Target, a nuclear transport factor 2 family protein from Gammaproteobacteria (the sequence may be one domain of it): MRTLSYDLFTNLLKRFPCAFLLSLALIGSTSAQAQISSKDAVKTLEAFFSALSVEAYGNGDLEALVTDDFVIFEMGQRFTLPEFKAFLASANYADWHATDWVISNYTVTSDQSSAHIFYQNDGVFLFPDQDKPDALRQQTNLWLESALVVKDGDTLKLKFLQSENVSRIETAANRVD
Starting design, a 63-residue minibinder: SEELAELQEFMARNVPEVRKADADGDDERIDELIAEFRERLAKISPSERRIAIASLVWRLSRR

The target site combines a greasy centre with a polar, charged rim. Target residues Phe79, Ala86, Phe87, Ala91, Trp96 and Phe127 form most of the centre; Gln77, Glu83, Ser90, Gln130, Asp131 and Glu170 lie around it. In the starting model, the binder covers this surface mainly with its third helix, where Ile51, Ala54 and Trp58 meet the greasy residues and Ser47, Arg50 and Ser55 meet polar ones. Binder Arg62 and Arg63, in the loop that follows, reach the far rim. All structures here, and every gain or loss in binding, are computer predictions that no experiment has tested.

The first round makes Q8G/R50Y/R63L. Binder Gln8, on helix 1, only grazes target Ser90. Arg50, on helix 3, lies against Gln77, hydrogen-bonds to the backbone of Arg78 and forms a salt bridge with Glu83. Arg63 pairs with Asp131, and its own backbone hydrogen-bonds to Glu170. Predicted affinity is lower, and the starting design remains the best design so far. The model gives no reliable placement for the new side chains. A likely factor is the loss of two positive charges that face target acids.

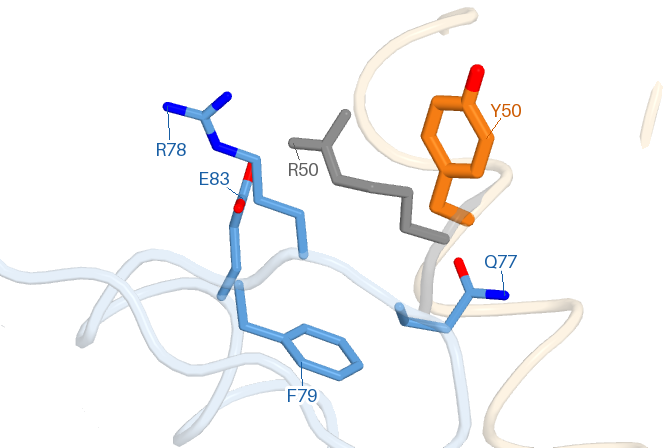
Binder mutation R50Y near target residues Gln77, Arg78, Phe79 and Glu83, with the old side chain in gray, the new one in orange and the target in blue. Each close-up shows one of several predicted models, with close polar atoms joined by dashes; the description keeps to bonds found in a majority of the models.

Next comes R50Y/A54L/R62W/R63E. Arg50 and Arg63 have the contacts just described; binder Ala54 sits against target Phe79 and Phe87, and Arg62 lies against Gln130. The set has lower predicted affinity and is dropped. No trustworthy pose emerges, so the new contacts are unknown. One probable problem is Glu63, which puts a negative charge where Arg63 had faced the negative Asp131.

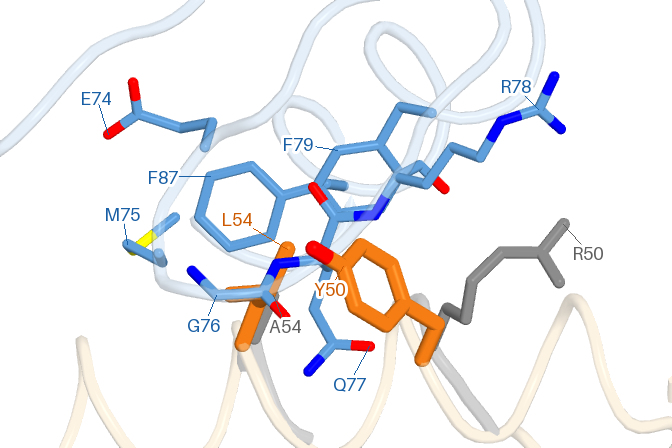
Binder mutations R50Y and A54L, laid onto the earlier pose, near target residues Gln77, Arg78, Phe79 and Phe87.

The third round tests Q8T/A54Y/S61P/R63L, again on the starting design. Gln8 grazes target Ser90, Ala54 rests on Phe79 and Phe87, Ser61 makes only slight contact with Arg168 and Glu170, and Arg63 holds its salt bridge to Asp131. Predicted affinity is again lower, and the mutations are not kept. The variant's interface cannot be modelled with confidence. Tyrosine is far larger than alanine, so crowding at position 54 may contribute, although four changes are mixed here.

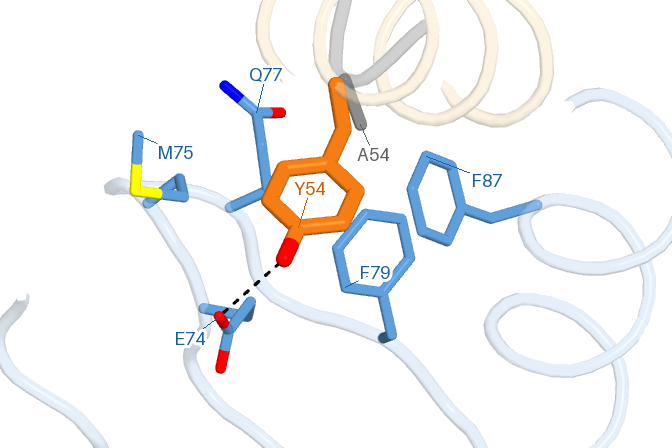
Binder mutation A54Y near target residues Met75, Gln77, Phe79 and Phe87.

A single mutation follows: R63Q. It replaces the binder arginine that pairs with target Asp131 and whose backbone hydrogen-bonds to Glu170. On its own, this change lowers predicted affinity, so Arg63 stays. Where Gln63 would settle is unclear from the model, but glutamine is uncharged and cannot replace the salt bridge, which probably accounts for at least part of the loss.

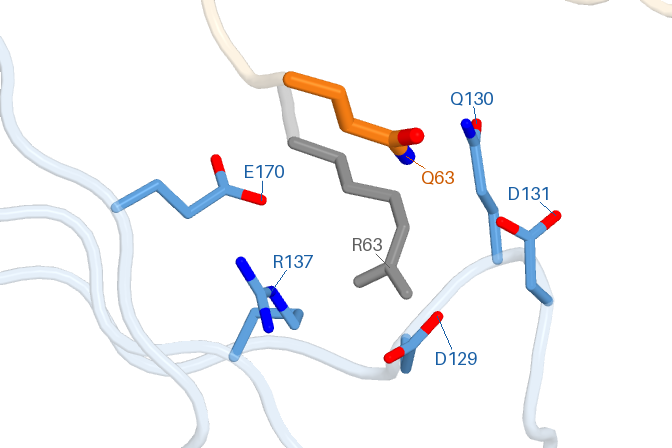
Binder mutation R63Q, laid onto the earlier pose, near target residues Gln130, Asp131, Arg137 and Glu170.

The next round combines M11F/S47P/I51S/W58R. Binder Met11 has no lasting contact with the target. Ser47 hydrogen-bonds to Glu83, Ile51 lies on Ala86, and Trp58 fills a pocket region made by Phe87, Ala91, Trp96, Phe127 and Gln139. The outcome is a lower predicted affinity, and the starting design still stands. The replacements have no dependable modelled position. Exchanging a large aromatic side chain for a charged one among so many greasy residues is a plausible cause, though the round does not isolate it.

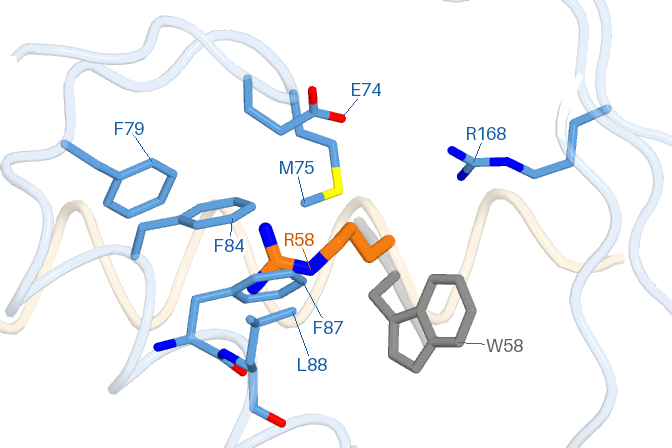
Binder mutation W58R, laid onto the earlier pose, near target residues Met75, Phe79, Phe87 and Arg168.

R19Y/I53Q changes two more peripheral binder residues: Arg19, on helix 1, which lightly touches target Gln130, and Ile53, on helix 3, which lies against Gln77. The pair is predicted to bind less tightly and is set aside. Neither new side chain is placed with confidence, and the modest contacts of the old ones do not clearly explain the loss.

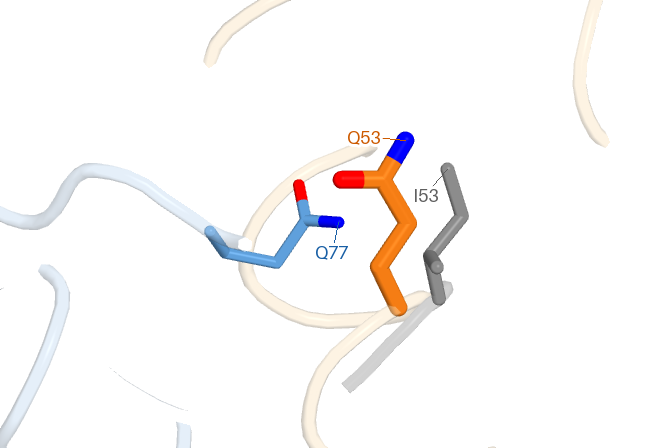
Binder mutation I53Q, laid onto the earlier pose, near target residue Gln77.

In R50Q/I53T, both binder residues touch target Gln77, and Arg50 also holds the backbone of Arg78 and the charge of Glu83. Predicted affinity is lower for the pair, which is not carried forward. The model is unsure of the resulting interface. Glutamine is polar but uncharged, so losing the salt bridge to Glu83 is a reasonable suspect.

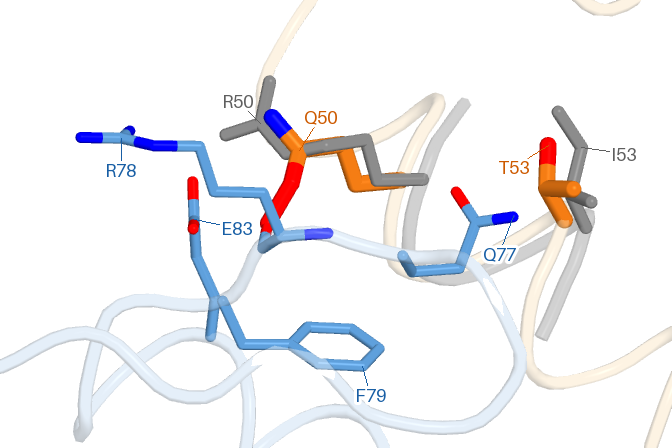
Binder mutations R50Q and I53T near target residues Gln77, Arg78, Phe79 and Glu83.

L4F acts alone, near the start of binder helix 1, where Leu4 has no steady contact with the target. Predicted affinity is higher, and Phe4 enters the best design so far. The new phenylalanine has no steady target contact either, so the interface offers no explanation for the gain.

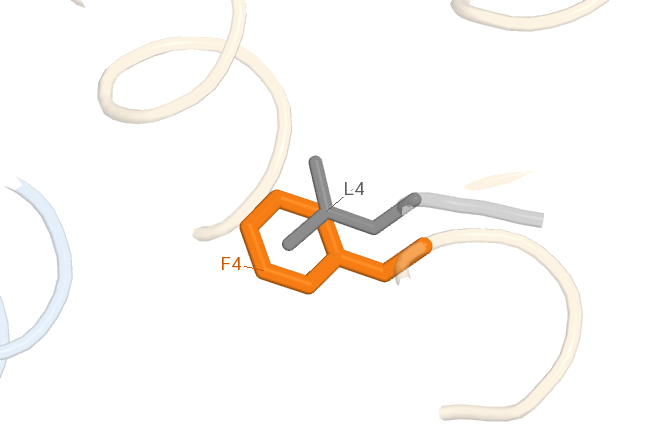
Binder mutation L4F, with no target residue close enough to be drawn.

On this updated design, A54S/R62K is tried. Ala54 rests on target Phe87. Arg62 lies along Phe127 and Gln130, hydrogen-bonds to the backbone of Pro128 and forms a salt bridge with Glu170. Predicted affinity falls by a large margin, and both mutations are rejected. No firm pose supports either replacement. Lysine keeps the positive charge, which suggests that charge alone may not be enough at position 62; the polar Ser54 could also matter.

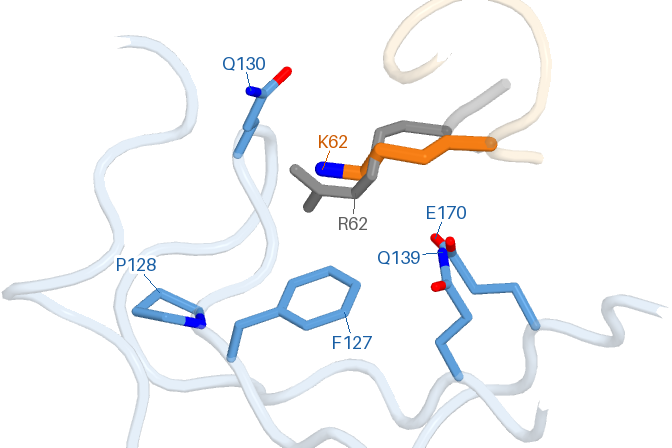
Binder mutation R62K near target residues Phe127, Pro128, Gln130 and Glu170.

P46E/R59L comes next. Binder Pro46, at the start of helix 3, has no steady contact with the target, while Arg59 hydrogen-bonds to the backbone of Ser90. The pair gives higher predicted affinity, and both mutations join the best design so far. Neither Glu46 nor Leu59 gains a steady side-chain contact, and a hydrogen bond is lost, so the contacts leave the improvement unexplained and cannot divide the credit.

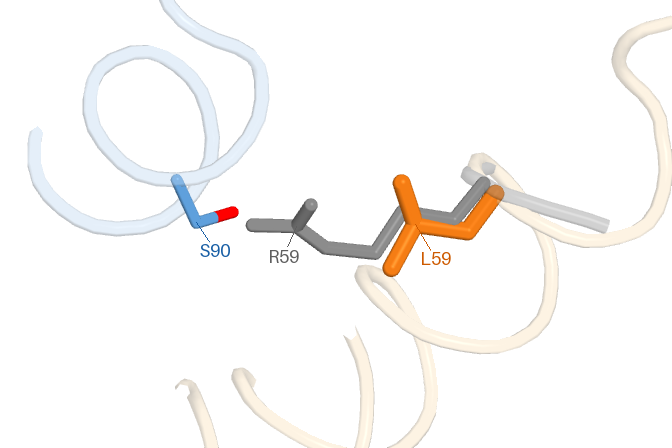
Binder mutation R59L near target residue Ser90.

The following round makes Q8I/R50Y/I53Y/A54L. Gln8 brushes target Ser90, Arg50 holds Gln77, Arg78 and Glu83, Ile53 lies on Gln77, and Ala54 sits against Phe79 and Phe87. Predicted affinity is much lower, and nothing is retained. The model finds no convincing arrangement for the altered residues. Larger side chains at both 53 and 54 may strain a close fit, but Arg50 is lost at the same time.

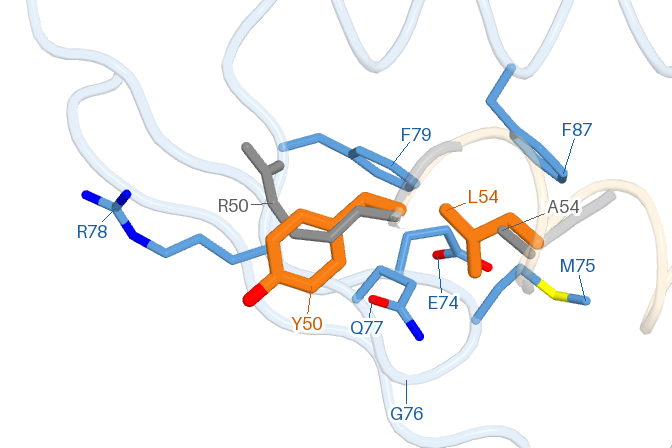
Binder mutations R50Y and A54L, laid onto the earlier pose, near target residues Gln77, Arg78, Phe79 and Phe87.

Q8N/R38E/S55A touches three binder helices. Gln8 grazes target Ser90, Arg38 on helix 2 has no steady target contact, and Ser55 hydrogen-bonds to Ser90. Together they raise predicted affinity, and all three are carried forward. Asn8 now hydrogen-bonds to Ser90 and lies against it, and Ala55 also rests on Ser90. Elsewhere, Ile51 reaches Phe79, while Arg63 touches Arg137 and regains its backbone hydrogen bond to Glu170. Asn8 may compensate for the polar contact that Ser55 gives up, though no single mutation can be credited.

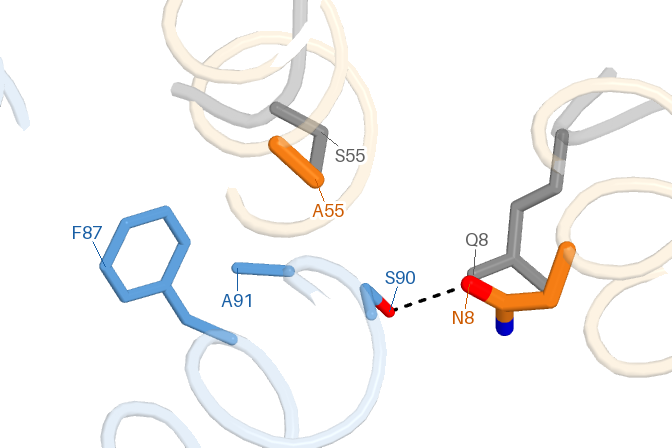
Binder mutations S55A and Q8N near target residues Phe87, Ser90 and Ala91.

I51L stands alone. Binder Ile51 lies among target Phe79, Glu83, Ala86 and Phe87. Predicted affinity drops sharply, and Ile51 is kept. The leucine has no reliable modelled position. The two side chains are equally greasy and similar in size, so the difference in branching is the likeliest reason: the site seems sensitive to shape here.

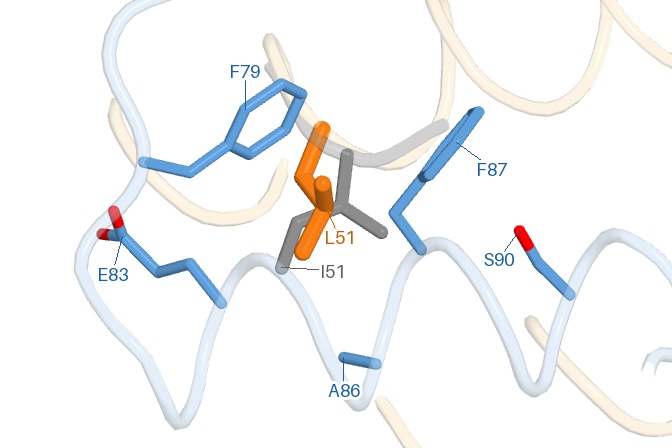
Binder mutation I51L near target residues Phe79, Glu83, Ala86 and Phe87.

N8Q/L59A/R62F follows. Asn8 hydrogen-bonds to target Ser90 and lies on it; the backbone of Leu59 hydrogen-bonds to Gln130. Arg62 covers Phe127 and Gln130, its side chain hydrogen-bonds to the backbone of Pro128, and its own backbone bonds to Gln130. Predicted affinity is far lower, and the set is discarded. Gln8 keeps the hydrogen bond to Ser90, Ala59 has no steady contact, and Phe62 moves onto Arg168 and Glu170. Arg63 also loses its contacts with Arg137 and Glu170. Phenylalanine cannot make arginine's polar side-chain contacts, which may explain part of the fall.

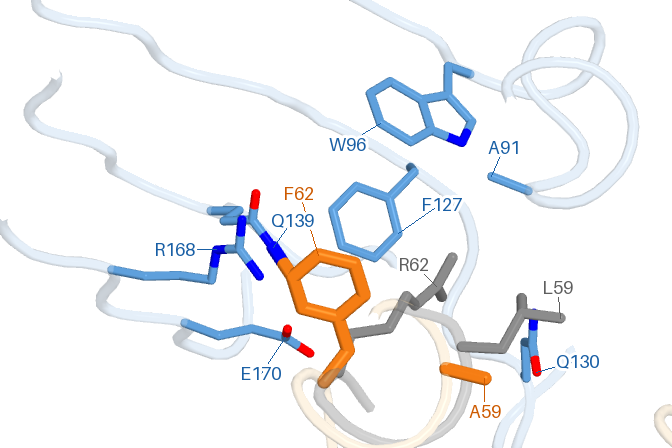
Binder mutations R62F and L59A near target residues Phe127, Gln130, Arg168 and Glu170.

The next set is F4I/R50H/S61A/R63Y. Phe4 now brushes target Ser90, and Ser61 brushes Arg168. Arg50 keeps its contacts with Gln77, Arg78 and Glu83. Arg63 pairs with Asp131, touches Arg137 and makes backbone hydrogen bonds to Gln130 and Glu170, despite lying near the like charges of Lys132 and Arg137. Predicted affinity is much reduced, and the best design so far is unchanged. The new contacts cannot be read with confidence. Weaker positive charge opposite Glu83 and Asp131 is a plausible contributor.

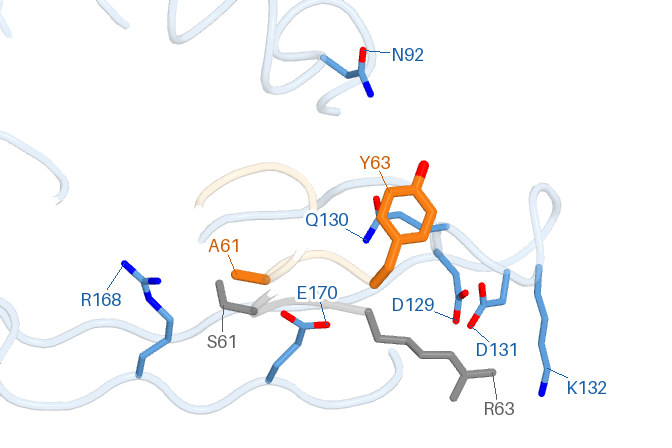
Binder mutations R63Y and S61A, laid onto the earlier pose, near target residues Gln130, Asp131, Arg168 and Glu170.

R19L/I53T/R63E alters two binder arginines that both form salt bridges with target Asp131, along with Ile53, which only skims Gln77. Arg63 also has the neighbouring contacts just listed. The result is a much lower predicted affinity, and the mutations are left out. Leu19 barely meets Gln130, Thr53 still skims Gln77, and Glu63 keeps only the backbone hydrogen bond to Glu170; Trp58 also loses Phe87. Removing one positive charge and reversing another beside Asp131 probably hurts.

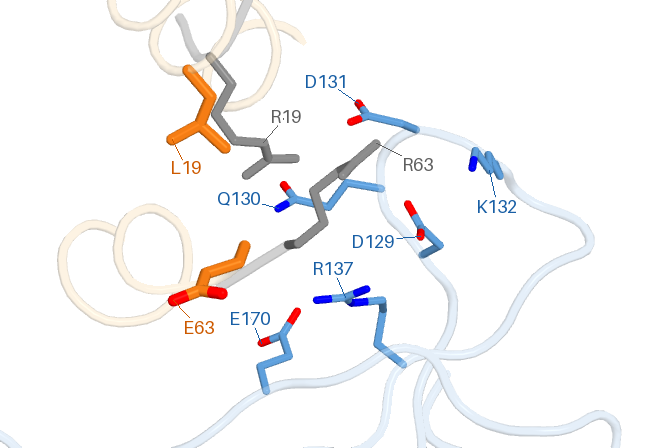
Binder mutations R63E and R19L near target residues Gln130, Asp131, Arg137 and Glu170.

A12N/I34F/L56F/V57N changes three binder residues without steady target contacts, Ala12, Ile34 and Leu56, plus Val57, which lies against target Met75. Predicted affinity is higher, and all four mutations are adopted. Asn12 hydrogen-bonds to Asn92, whereas Asn57 only just touches Met75; Phe34 and Phe56 remain without steady target contact. Arg19 gains a hydrogen bond to Gln130, and Arg62 now lies against Glu170. The added polar contacts may help, but the four mutations cannot be separated.

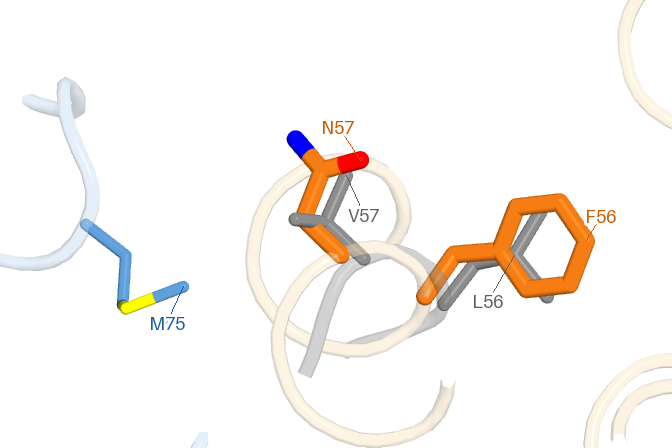
Binder mutations V57N and L56F near target residue Met75.

This last design is the best overall, with predicted affinity far higher than that of the starting design and a confidently modelled interface: SEEFAELNEFMNRNVPEVRKADADGDDERIDELFAEFEERLAKISESERRIAIAAFNWLLSRR

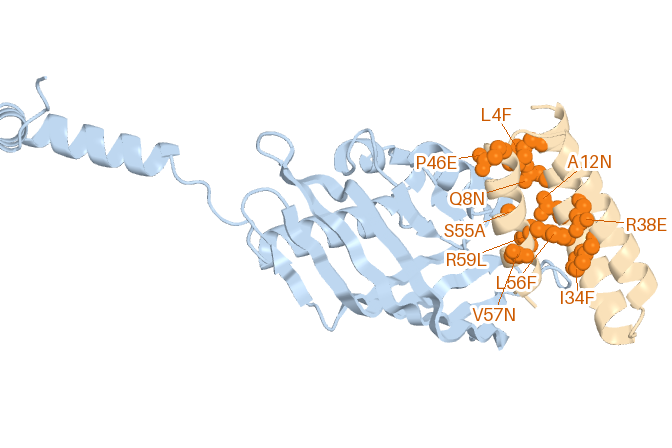
The whole final complex, with the target in pale blue, the binder in pale orange and the side chains that differ from the start as orange spheres.

The predictions favor a binder whose third helix presents a greasy face with polar residues at its edge. Ile51 is the clearest requirement in the centre, since even leucine alone is strongly disfavored. Trp58 supplies a broad aromatic surface for target Phe87, Ala91, Trp96 and Phe127, and the only set that replaces it, with arginine, fares worse. Position 54 appears to want small, nonpolar alanine: sets with leucine, tyrosine or serine all lose, though never in isolation. Alanine at 55 is acceptable alongside Asn8, which contacts Ser90.

At the rim, Arg50 suits Glu83 and the backbone of Arg78; tyrosine, glutamine and histidine all appear in losing sets. Ser47 offers Glu83 a further hydrogen bond, but its value is tested only in a mixture. Arg62 looks hard to replace, as tryptophan, lysine and phenylalanine all occur in sets that lose. Arg63 has firmer support, because glutamine alone lowers predicted affinity, and sets with leucine, glutamate or tyrosine do too. Arg19 and Asn12 add polar contacts with Gln130 and Asn92. The main things to avoid are negative charge facing Asp131, bulk at 54 and loss of the rim arginines. Finally, the gain from L4F, far from any steady contact, is a reminder that the interface does not explain every predicted improvement.